User: How can an antibody grip a site made mostly of β-strands, where greasy side chains lie among charged ones and exposed backbone offers hydrogen bonds? The target is a DUF3127 domain-containing protein from Eubacteriales.

Target sequence: MKIYTELTQKVTVITKNATPYDVDGNKGITYRLVVMKDNDVEKIKVVDEKAYNMFQPGQEYLLTGEFDIRNARCGEWKVNGFKK

Starting antibody Fv: VH: QVQLVQSGAEVKKPGASVKVSCKASGYTFTYPLLSWVRQAPGQGIEWMGWINLNSGSANYAQKVQGRVTMTTDRSTSTAYMDLRSLRSDDTAVYYCARLFDYDDNSSGGHSAEDVWGQGTTVTVSS VL: DVVMTQSPLSLPVTLGQPASISCRSSQSLDNKYALEFFNWFQQRPGQSPRRLIYKLSDRDSGVPDRFSGSGSGTDFTLKISRVEAEDVGFYYCMQLVKLPFTFGGGTKVEIK

Computed backbone of the complex, before any changes:
Amino acid sequence: MKIYTELTQKVTVITKNATPYDVDGNKGITYRLVVMKDNDVEKIKVVDEKAYNMFQPGQEYLLTGEFDIRNARCGEWKVNGFKK
Amino acid sequence: QVQLVQSGAEVKKPGASVKVSCKASGYTFTYPLLSWVRQAPGQGIEWMGWINLNSGSANYAQKVQGRVTMTTDRSTSTAYMDLRSLRSDDTAVYYCARLFDYDDNSSGGHSAEDVWGQGTTVTVSS
Amino acid sequence: DVVMTQSPLSLPVTLGQPASISCRSSQSLDNKYALEFFNWFQQRPGQSPRRLIYKLSDRDSGVPDRFSGSGSGTDFTLKISRVEAEDVGFYYCMQLVKLPFTFGGGTKVEIK
């Protein structure tokens, strides 16, 4: 079951990163945003390339995201878009 | 290729103001955040803040808050840093710099290189 | 603010010998991604700074493999395995984790 959430304050997307990986010959890309939140720089995963491409560096967003509670102890919140 | 070219050296008296320019060329709008830093003689480097080259929004370090205004002119791809009420301890070399990288999925894991202007010497003396 | 304290302030080194520069932060930088925002810069005489090391330990493009970075928590180190004449200048650590972003005070490397 996925829980869908949204932040209550805007964050600034400083930049974004698409990091290739190769795990036992299985190649892919991990998508992340680098954001400024409460004077701290944070990295947050993005669910897929479609959502990743919605963001422009240097802009503010009310992020939306999701996490899967099937791993409730270890669930990771991932950005799936922004409000408005 | 991104380049940052700054205005020339300035000599000012205490209480005056100075406006340093930083002209960006290349693909700077992919990396819209431009930092300003300064380096006093014989001293370390101090981050002063950044400006978003697309929106013109700025974030200032608390130490210079109230005395600095960062602006941009999109038509010339030029950023400006205006420092007011100058004191002798504002004597420094001022740099504009891109300090954060942008990666895409074609980069193979390498980040883009940092980019610095050549520096602008500002001297504040009576 | 996160205060970055470098030592030594001056580091005279014989050509071909190793050099080591310490940087200590006033706050731990160990969060999930924070170490990805720890950099080292080189400033040669009369030049602008340039990044040498990013993500704590990754060399920037064109940086010789004699440069290496390491550390965790509050303690970080830049090493030069064999100092060459072109390595003369100032070296700065920088954290990009918490506002305001801060640099170390610098270490002057010179040939004795």

Expert: It has to match shape and polarity together, since burying a polar group without a partner is costly. All structures and changes in binding here are computed predictions, unconfirmed by measurement. Numbering runs sequentially along the heavy chain (HC), the light chain (LC) and the target.

User: What does the first trial, HC Phe100→Val, do?

Expert: The predicted effect is negative. In CDR-H3, Phe100 rests against target Ile14, whereas the valine variant has no reliable binding pose. Valine may be too short to fill that hydrophobic space.

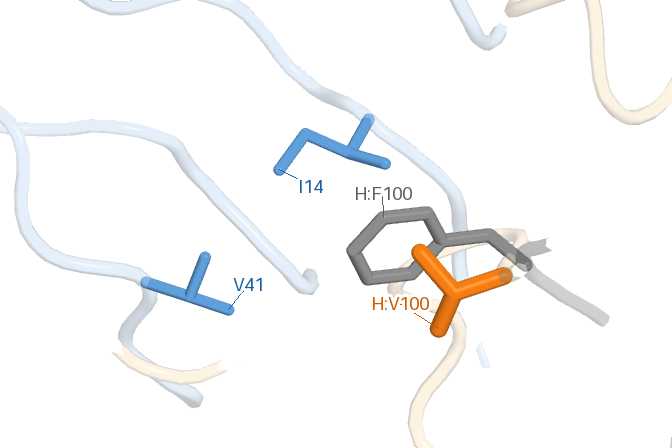
HC Phe100→Val, overlaid on the earlier pose near target Ile14 and Val41, with the old side chain gray, the new one orange and target residues blue. Dashes in these pictures mark polar contacts in a single prediction; the text follows the consensus of the predictions, so the two can differ.

User: And HC Asp103→Tyr?

Expert: The predicted effect is about neutral, so the starting design stays. Asp103 pairs backbone to backbone with target Lys16 and lies against Asn17, while tyrosine only grazes Lys16. The contacts don't explain why that loss costs so little.

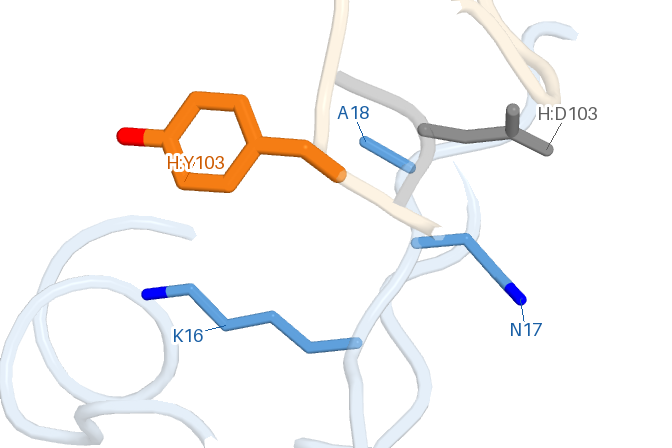
HC Asp103→Tyr beside target Lys16, Asn17 and Ala18.

User: What about LC Val97→Thr, in CDR-L3?

Expert: It has a negative predicted effect. Val97 forms a backbone hydrogen bond with target Val41, but with threonine the complex cannot be placed reliably. Threonine has the same backbone groups and a similar shape, so its hydroxyl may be the problem.

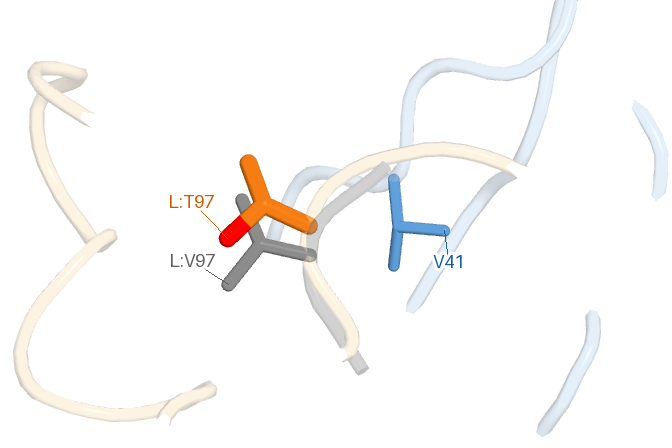
LC Val97→Thr beside target Val41.

User: Suppose LC Phe37→Tyr comes with LC Val97→Tyr.

Expert: Together their predicted effect is negative. Phe37, in CDR-L1, covers target Val34 and Val41, next to Val97's backbone bond, and the variant finds no dependable pose. Added bulk or polarity may disturb this greasy patch, though neither mutation can be singled out.

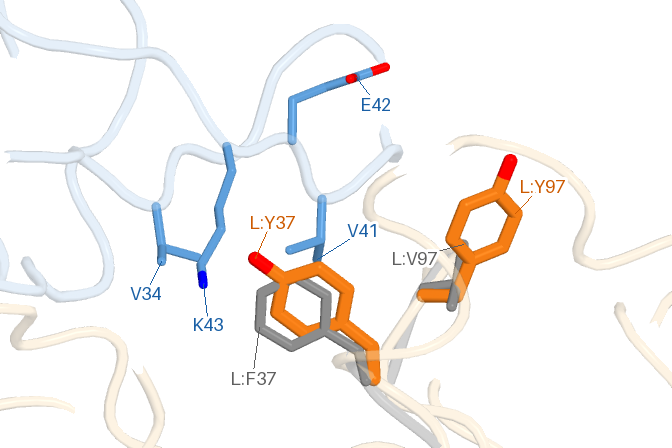
LC Phe37→Tyr and Val97→Tyr, overlaid on the earlier pose near target Val34, Val41, Glu42 and Lys43.

User: How do HC Asn105→Val and LC Tyr33→Gln fare?

Expert: The predicted effect is positive, and both are carried forward in the best design so far. Asn105 only skims target Ala18, Pro20 and Ile29, while valine settles against target Ala18, Tyr31 and Tyr52. Gln33 gives up tyrosine's contact with target Lys43 and just brushes Val41 and Glu42. Better nonpolar packing by CDR-H3 is a plausible cause, but the pair shares the credit.

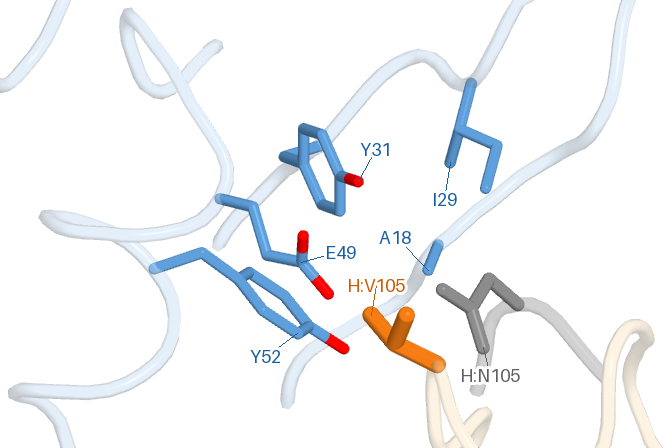
HC Asn105→Val among target Ala18, Ile29, Tyr31 and Tyr52.

User: What happens with HC Phe100→Leu?

Expert: The prediction is strongly negative. Phe100 now reaches target Ile14, Thr15 and Val34, and leucine leaves no trustworthy pose. With valine also faring poorly, hydrophobicity alone seems insufficient, and the broad, flat ring may matter.

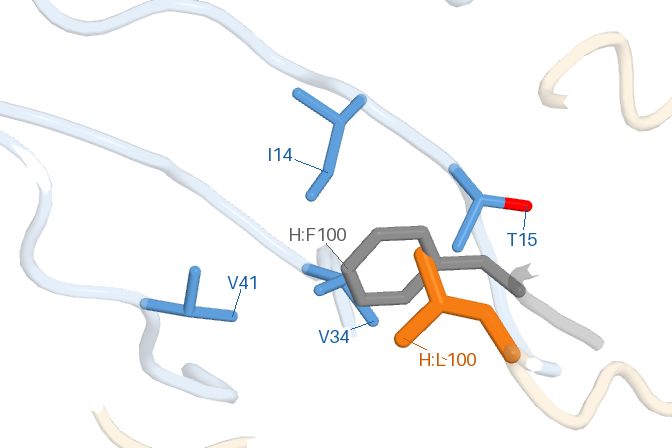
HC Phe100→Leu near target Ile14, Thr15 and Val34.

User: And HC Trp50→Leu with HC Asp101→Glu?

Expert: A large negative effect is predicted. Trp50, in CDR-H2, lies over target Ile14 and Met36, and Asp101 has backbone-mediated hydrogen bonds with target Thr15 and Asn17. The variant's placement is uncertain. Leucine covers less surface and glutamate reaches farther, and either could spoil the fit.

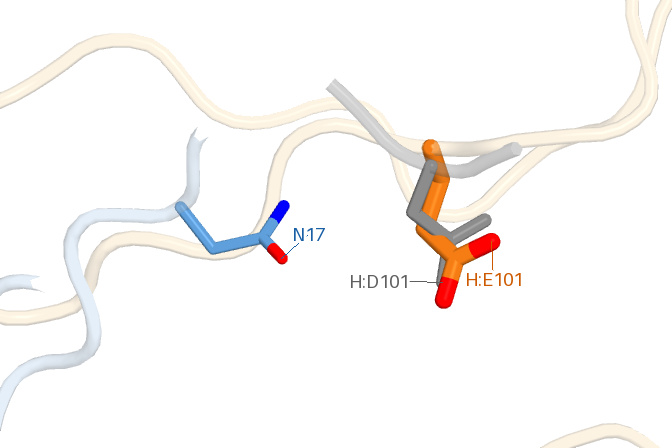
HC Asp101→Glu, overlaid on the earlier pose near target Asn17.

User: What about HC Pro32→Leu with HC Asp101→Thr?

Expert: Here the predicted effect is sharply negative. Pro32, in CDR-H1, meets target Pro57, while Asp101 bonds to target Thr15 and Asn17. No convincing pose emerges after the change. Losing proline's rigidity or adding threonine's branching might reshape these loops.

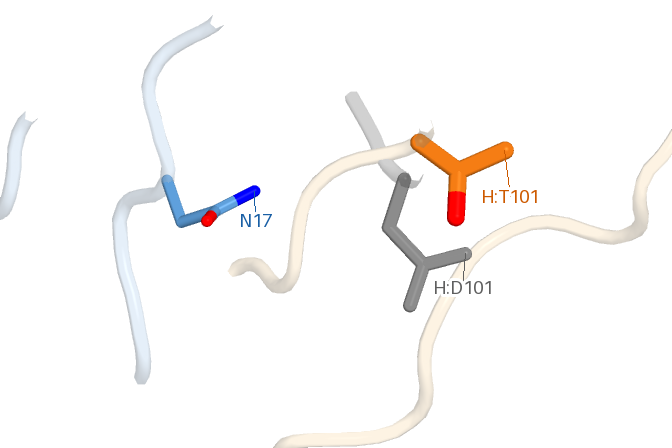
HC Asp101→Thr, overlaid on the earlier pose near target Asn17.

User: What does HC Pro32→Ser do alongside LC Lys55→Arg?

Expert: The pair comes out negative in the prediction. Serine loses proline's hold on target Pro57, and HC Leu33 and Asn52 let go of target Gly58. In CDR-L2, Lys55 sits near the like charge of target Lys43, whereas arginine has no lasting contact. Loosening around the target's Pro57 loop may outweigh any relief from repulsion.

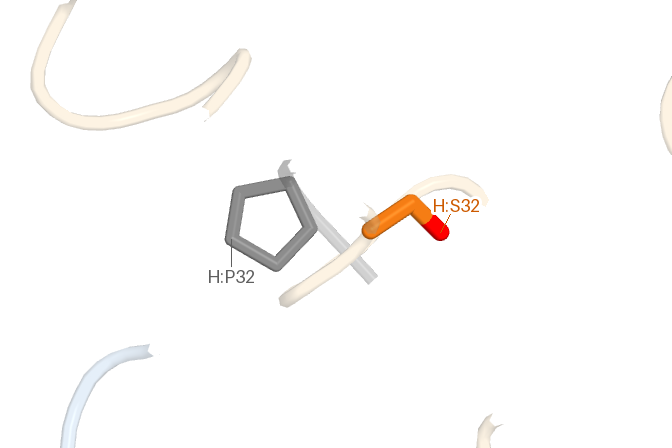
HC Pro32→Ser, with the earlier binder overlaid on the new pose and no target residue close enough to draw.

User: And HC Ser106→Ile with LC Val97→Gly?

Expert: Their predicted effect is positive, so both join the best design so far. Ser106 has no persistent contact, but isoleucine nestles against target Ala18, Tyr31 and Glu49. Gly97 keeps the backbone bond to target Val41, which evidently needs no valine side chain. HC Asp104 gains a hydrogen bond to target Tyr52 and HC Val105 a backbone bond to target Ala18, while HC Asp103 loses its earlier contacts. CDR-H3 appears to reseat around the added nonpolar surface, though glycine may contribute too.

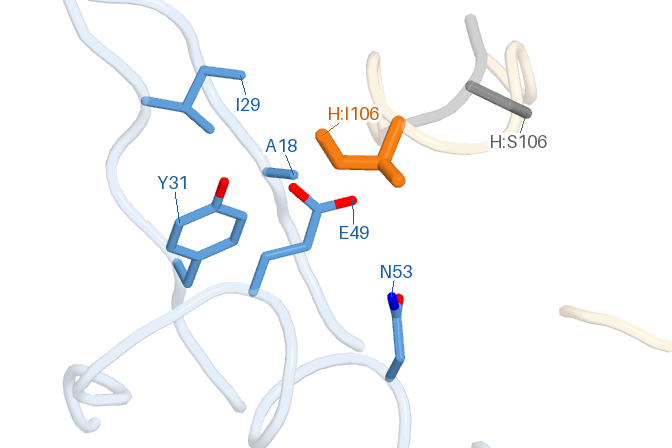
HC Ser106→Ile among target Ala18, Tyr31 and Glu49.

User: What about LC Leu99→Lys?

Expert: This mutation is kept, as its predicted effect is positive. Like leucine, lysine lies against target Met36 and Asn39 and pairs with the Asn39 backbone. Elsewhere, HC Asp101 loses its bond to target Thr15. These contacts don't explain the gain. Lysine's charge might suit nearby target Asp40, but no new salt bridge appears.

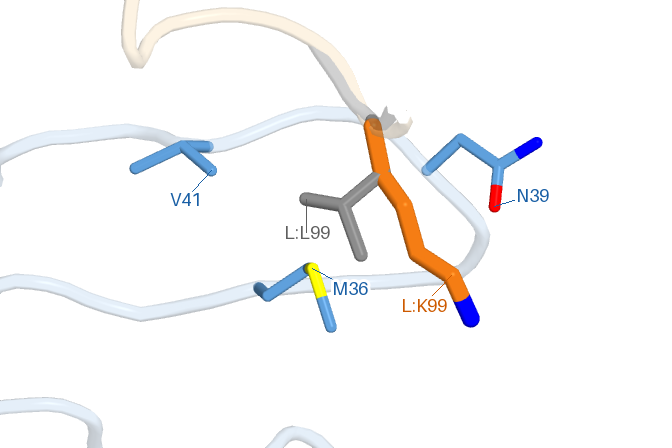
LC Leu99→Lys near target Met36, Asn39 and Val41.

User: How do HC Tyr102→Asp and LC Phe37→Ala fare?

Expert: The predicted effect is heavily negative. Tyr102 only brushes target Thr15, Lys16 and Asn17, whereas Phe37 covers target Val34, Val41 and Glu42. The variant has no credible pose. Removing Phe37's ring looks the likelier cause, though the new charge at HC 102 could also hurt.

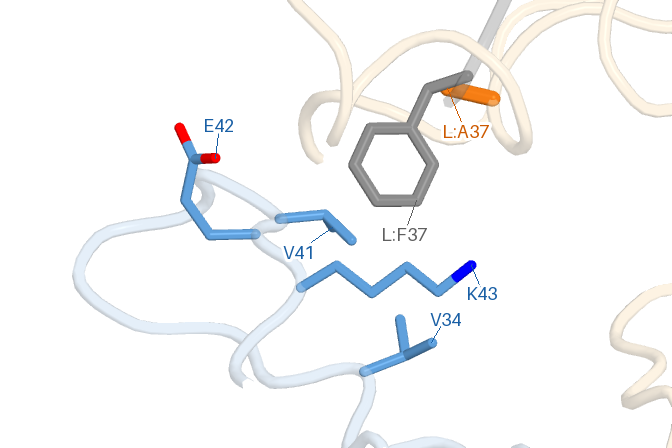
LC Phe37→Ala near target Val34, Val41, Glu42 and Lys43.

User: What does HC Phe100→Leu do in this updated design?

Expert: Again the prediction is strongly negative. Phenylalanine spans target Ile14 and Val34, but leucine hardly reaches Ile14. LC Phe37 also slips off target Val34, and HC Leu33 off target Gly58, suggesting that the ring supports packing by both chains.

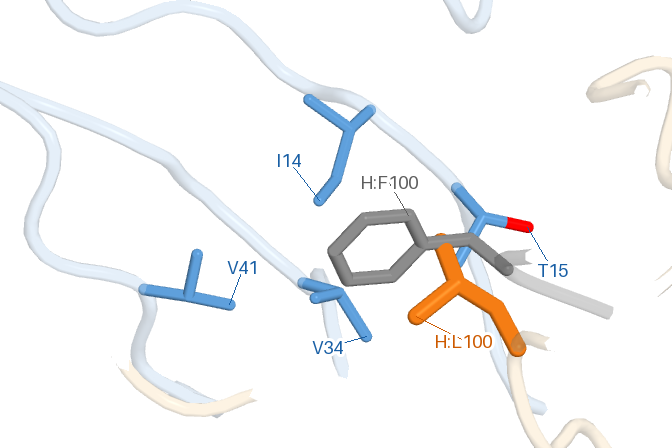
HC Phe100→Leu near target Ile14, Val34 and Val41.

User: And LC Lys32→Arg with LC Leu56→Gly?

Expert: A positive effect is predicted, and both enter the best design so far. Lys32 grazes target Lys43, while Arg32 makes no consistent contact, and neither residue at LC 56 does. Across the interface, HC Asp101 gains hydrogen bonds to target Thr15 and Asn17. Any benefit is probably indirect, and the local contacts don't explain it.

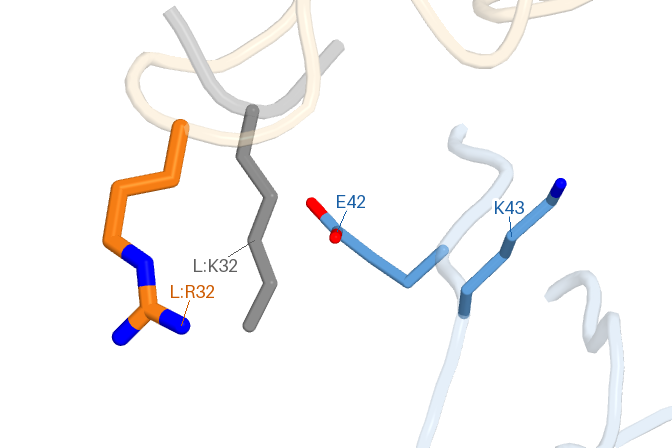
LC Lys32→Arg near target Glu42 and Lys43.

User: What if HC Phe100→Leu is combined with HC Val105→Asn?

Expert: The predicted effect is negative by a wide margin. Leu100 keeps target Ile14 but loses Val34. Val105 bonds to the backbone of target Ala18 and sits against Ala18, Pro20 and Ile29, whereas asparagine merely skims Ala18. Leucine alone is already very unfavorable, so asparagine's share is unclear.

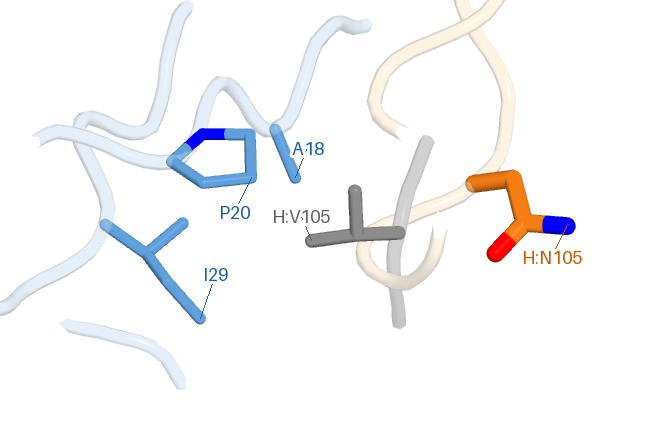
HC Val105→Asn near target Ala18, Pro20 and Ile29.

User: And HC Asp101→Ala with HC Val105→Asn?

Expert: This combination has a negative predicted effect. Ala101 retains the backbone-mediated bond to target Thr15 but loses aspartate's bonds to Asn17. Asn105 hydrogen-bonds to target Ala18 and touches Pro20, yet gives up valine's packing against Ala18 and Ile29. Either loss could be responsible.

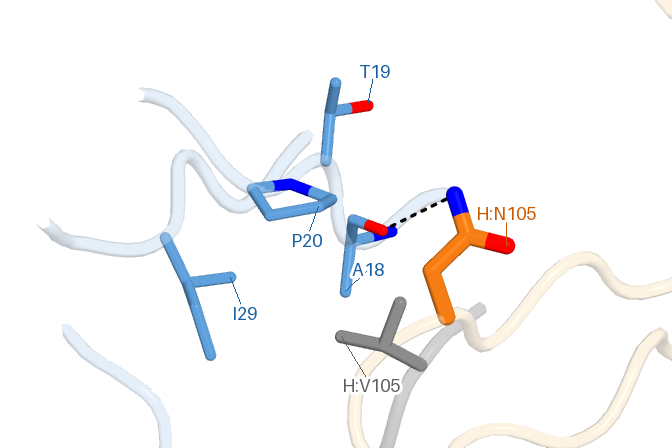
HC Val105→Asn near target Ala18, Thr19, Pro20 and Ile29.

User: Which design is best overall?

Expert: The one carrying HC Asn105→Val and Ser106→Ile with LC Lys32→Arg, Tyr33→Gln, Leu56→Gly, Val97→Gly and Leu99→Lys. Its predicted binding is far better than the starting design's, and its interface is modelled with confidence.

Final sequence: VH: QVQLVQSGAEVKKPGASVKVSCKASGYTFTYPLLSWVRQAPGQGIEWMGWINLNSGSANYAQKVQGRVTMTTDRSTSTAYMDLRSLRSDDTAVYYCARLFDYDDVISGGHSAEDVWGQGTTVTVSS VL: DVVMTQSPLSLPVTLGQPASISCRSSQSLDNRQALEFFNWFQQRPGQSPRRLIYKGSDRDSGVPDRFSGSGSGTDFTLKISRVEAEDVGFYYCMQLGKKPFTFGGGTKVEIK

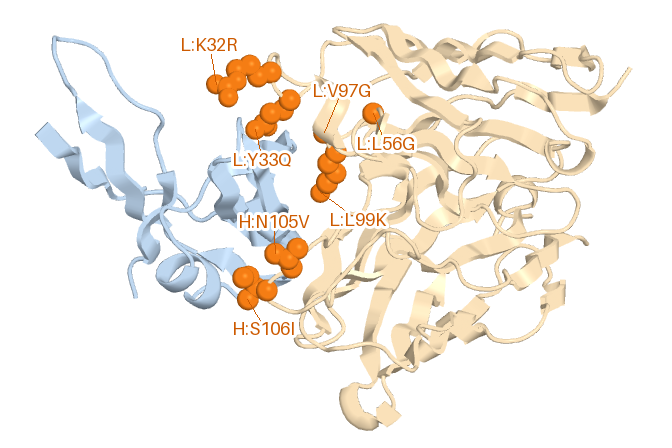
The final complex, with the target pale blue, the antibody pale orange and side chains that differ from the start as orange spheres.

User: So what does this target want from a binder?

Expert: The predictions favor aromatic rings over target Ile14, Val34, Met36 and Val41. The evidence is clearest for HC Phe100, while HC Trp50 and LC Phe37 are changed only in pairs. They also favor branched nonpolar side chains at HC 105 and 106, against target Ala18, Pro20, Ile29, Tyr31 and Tyr52.

Around this packing, the favored design keeps HC Pro32 against target Pro57 and HC Asp101 bonded to target Thr15 and Asn17. LC Gly97 and Lys99 pair with the backbone of target Val41 and Asn39, while LC Glu36 and Lys98 form salt bridges with target Lys43 and Asp40, respectively.

The predictions argue against smaller aliphatic residues at HC 100 and threonine at LC 97. More tentatively, they discourage replacing HC Pro32, Trp50, Asp101 or LC Phe37, or returning HC 105 to asparagine.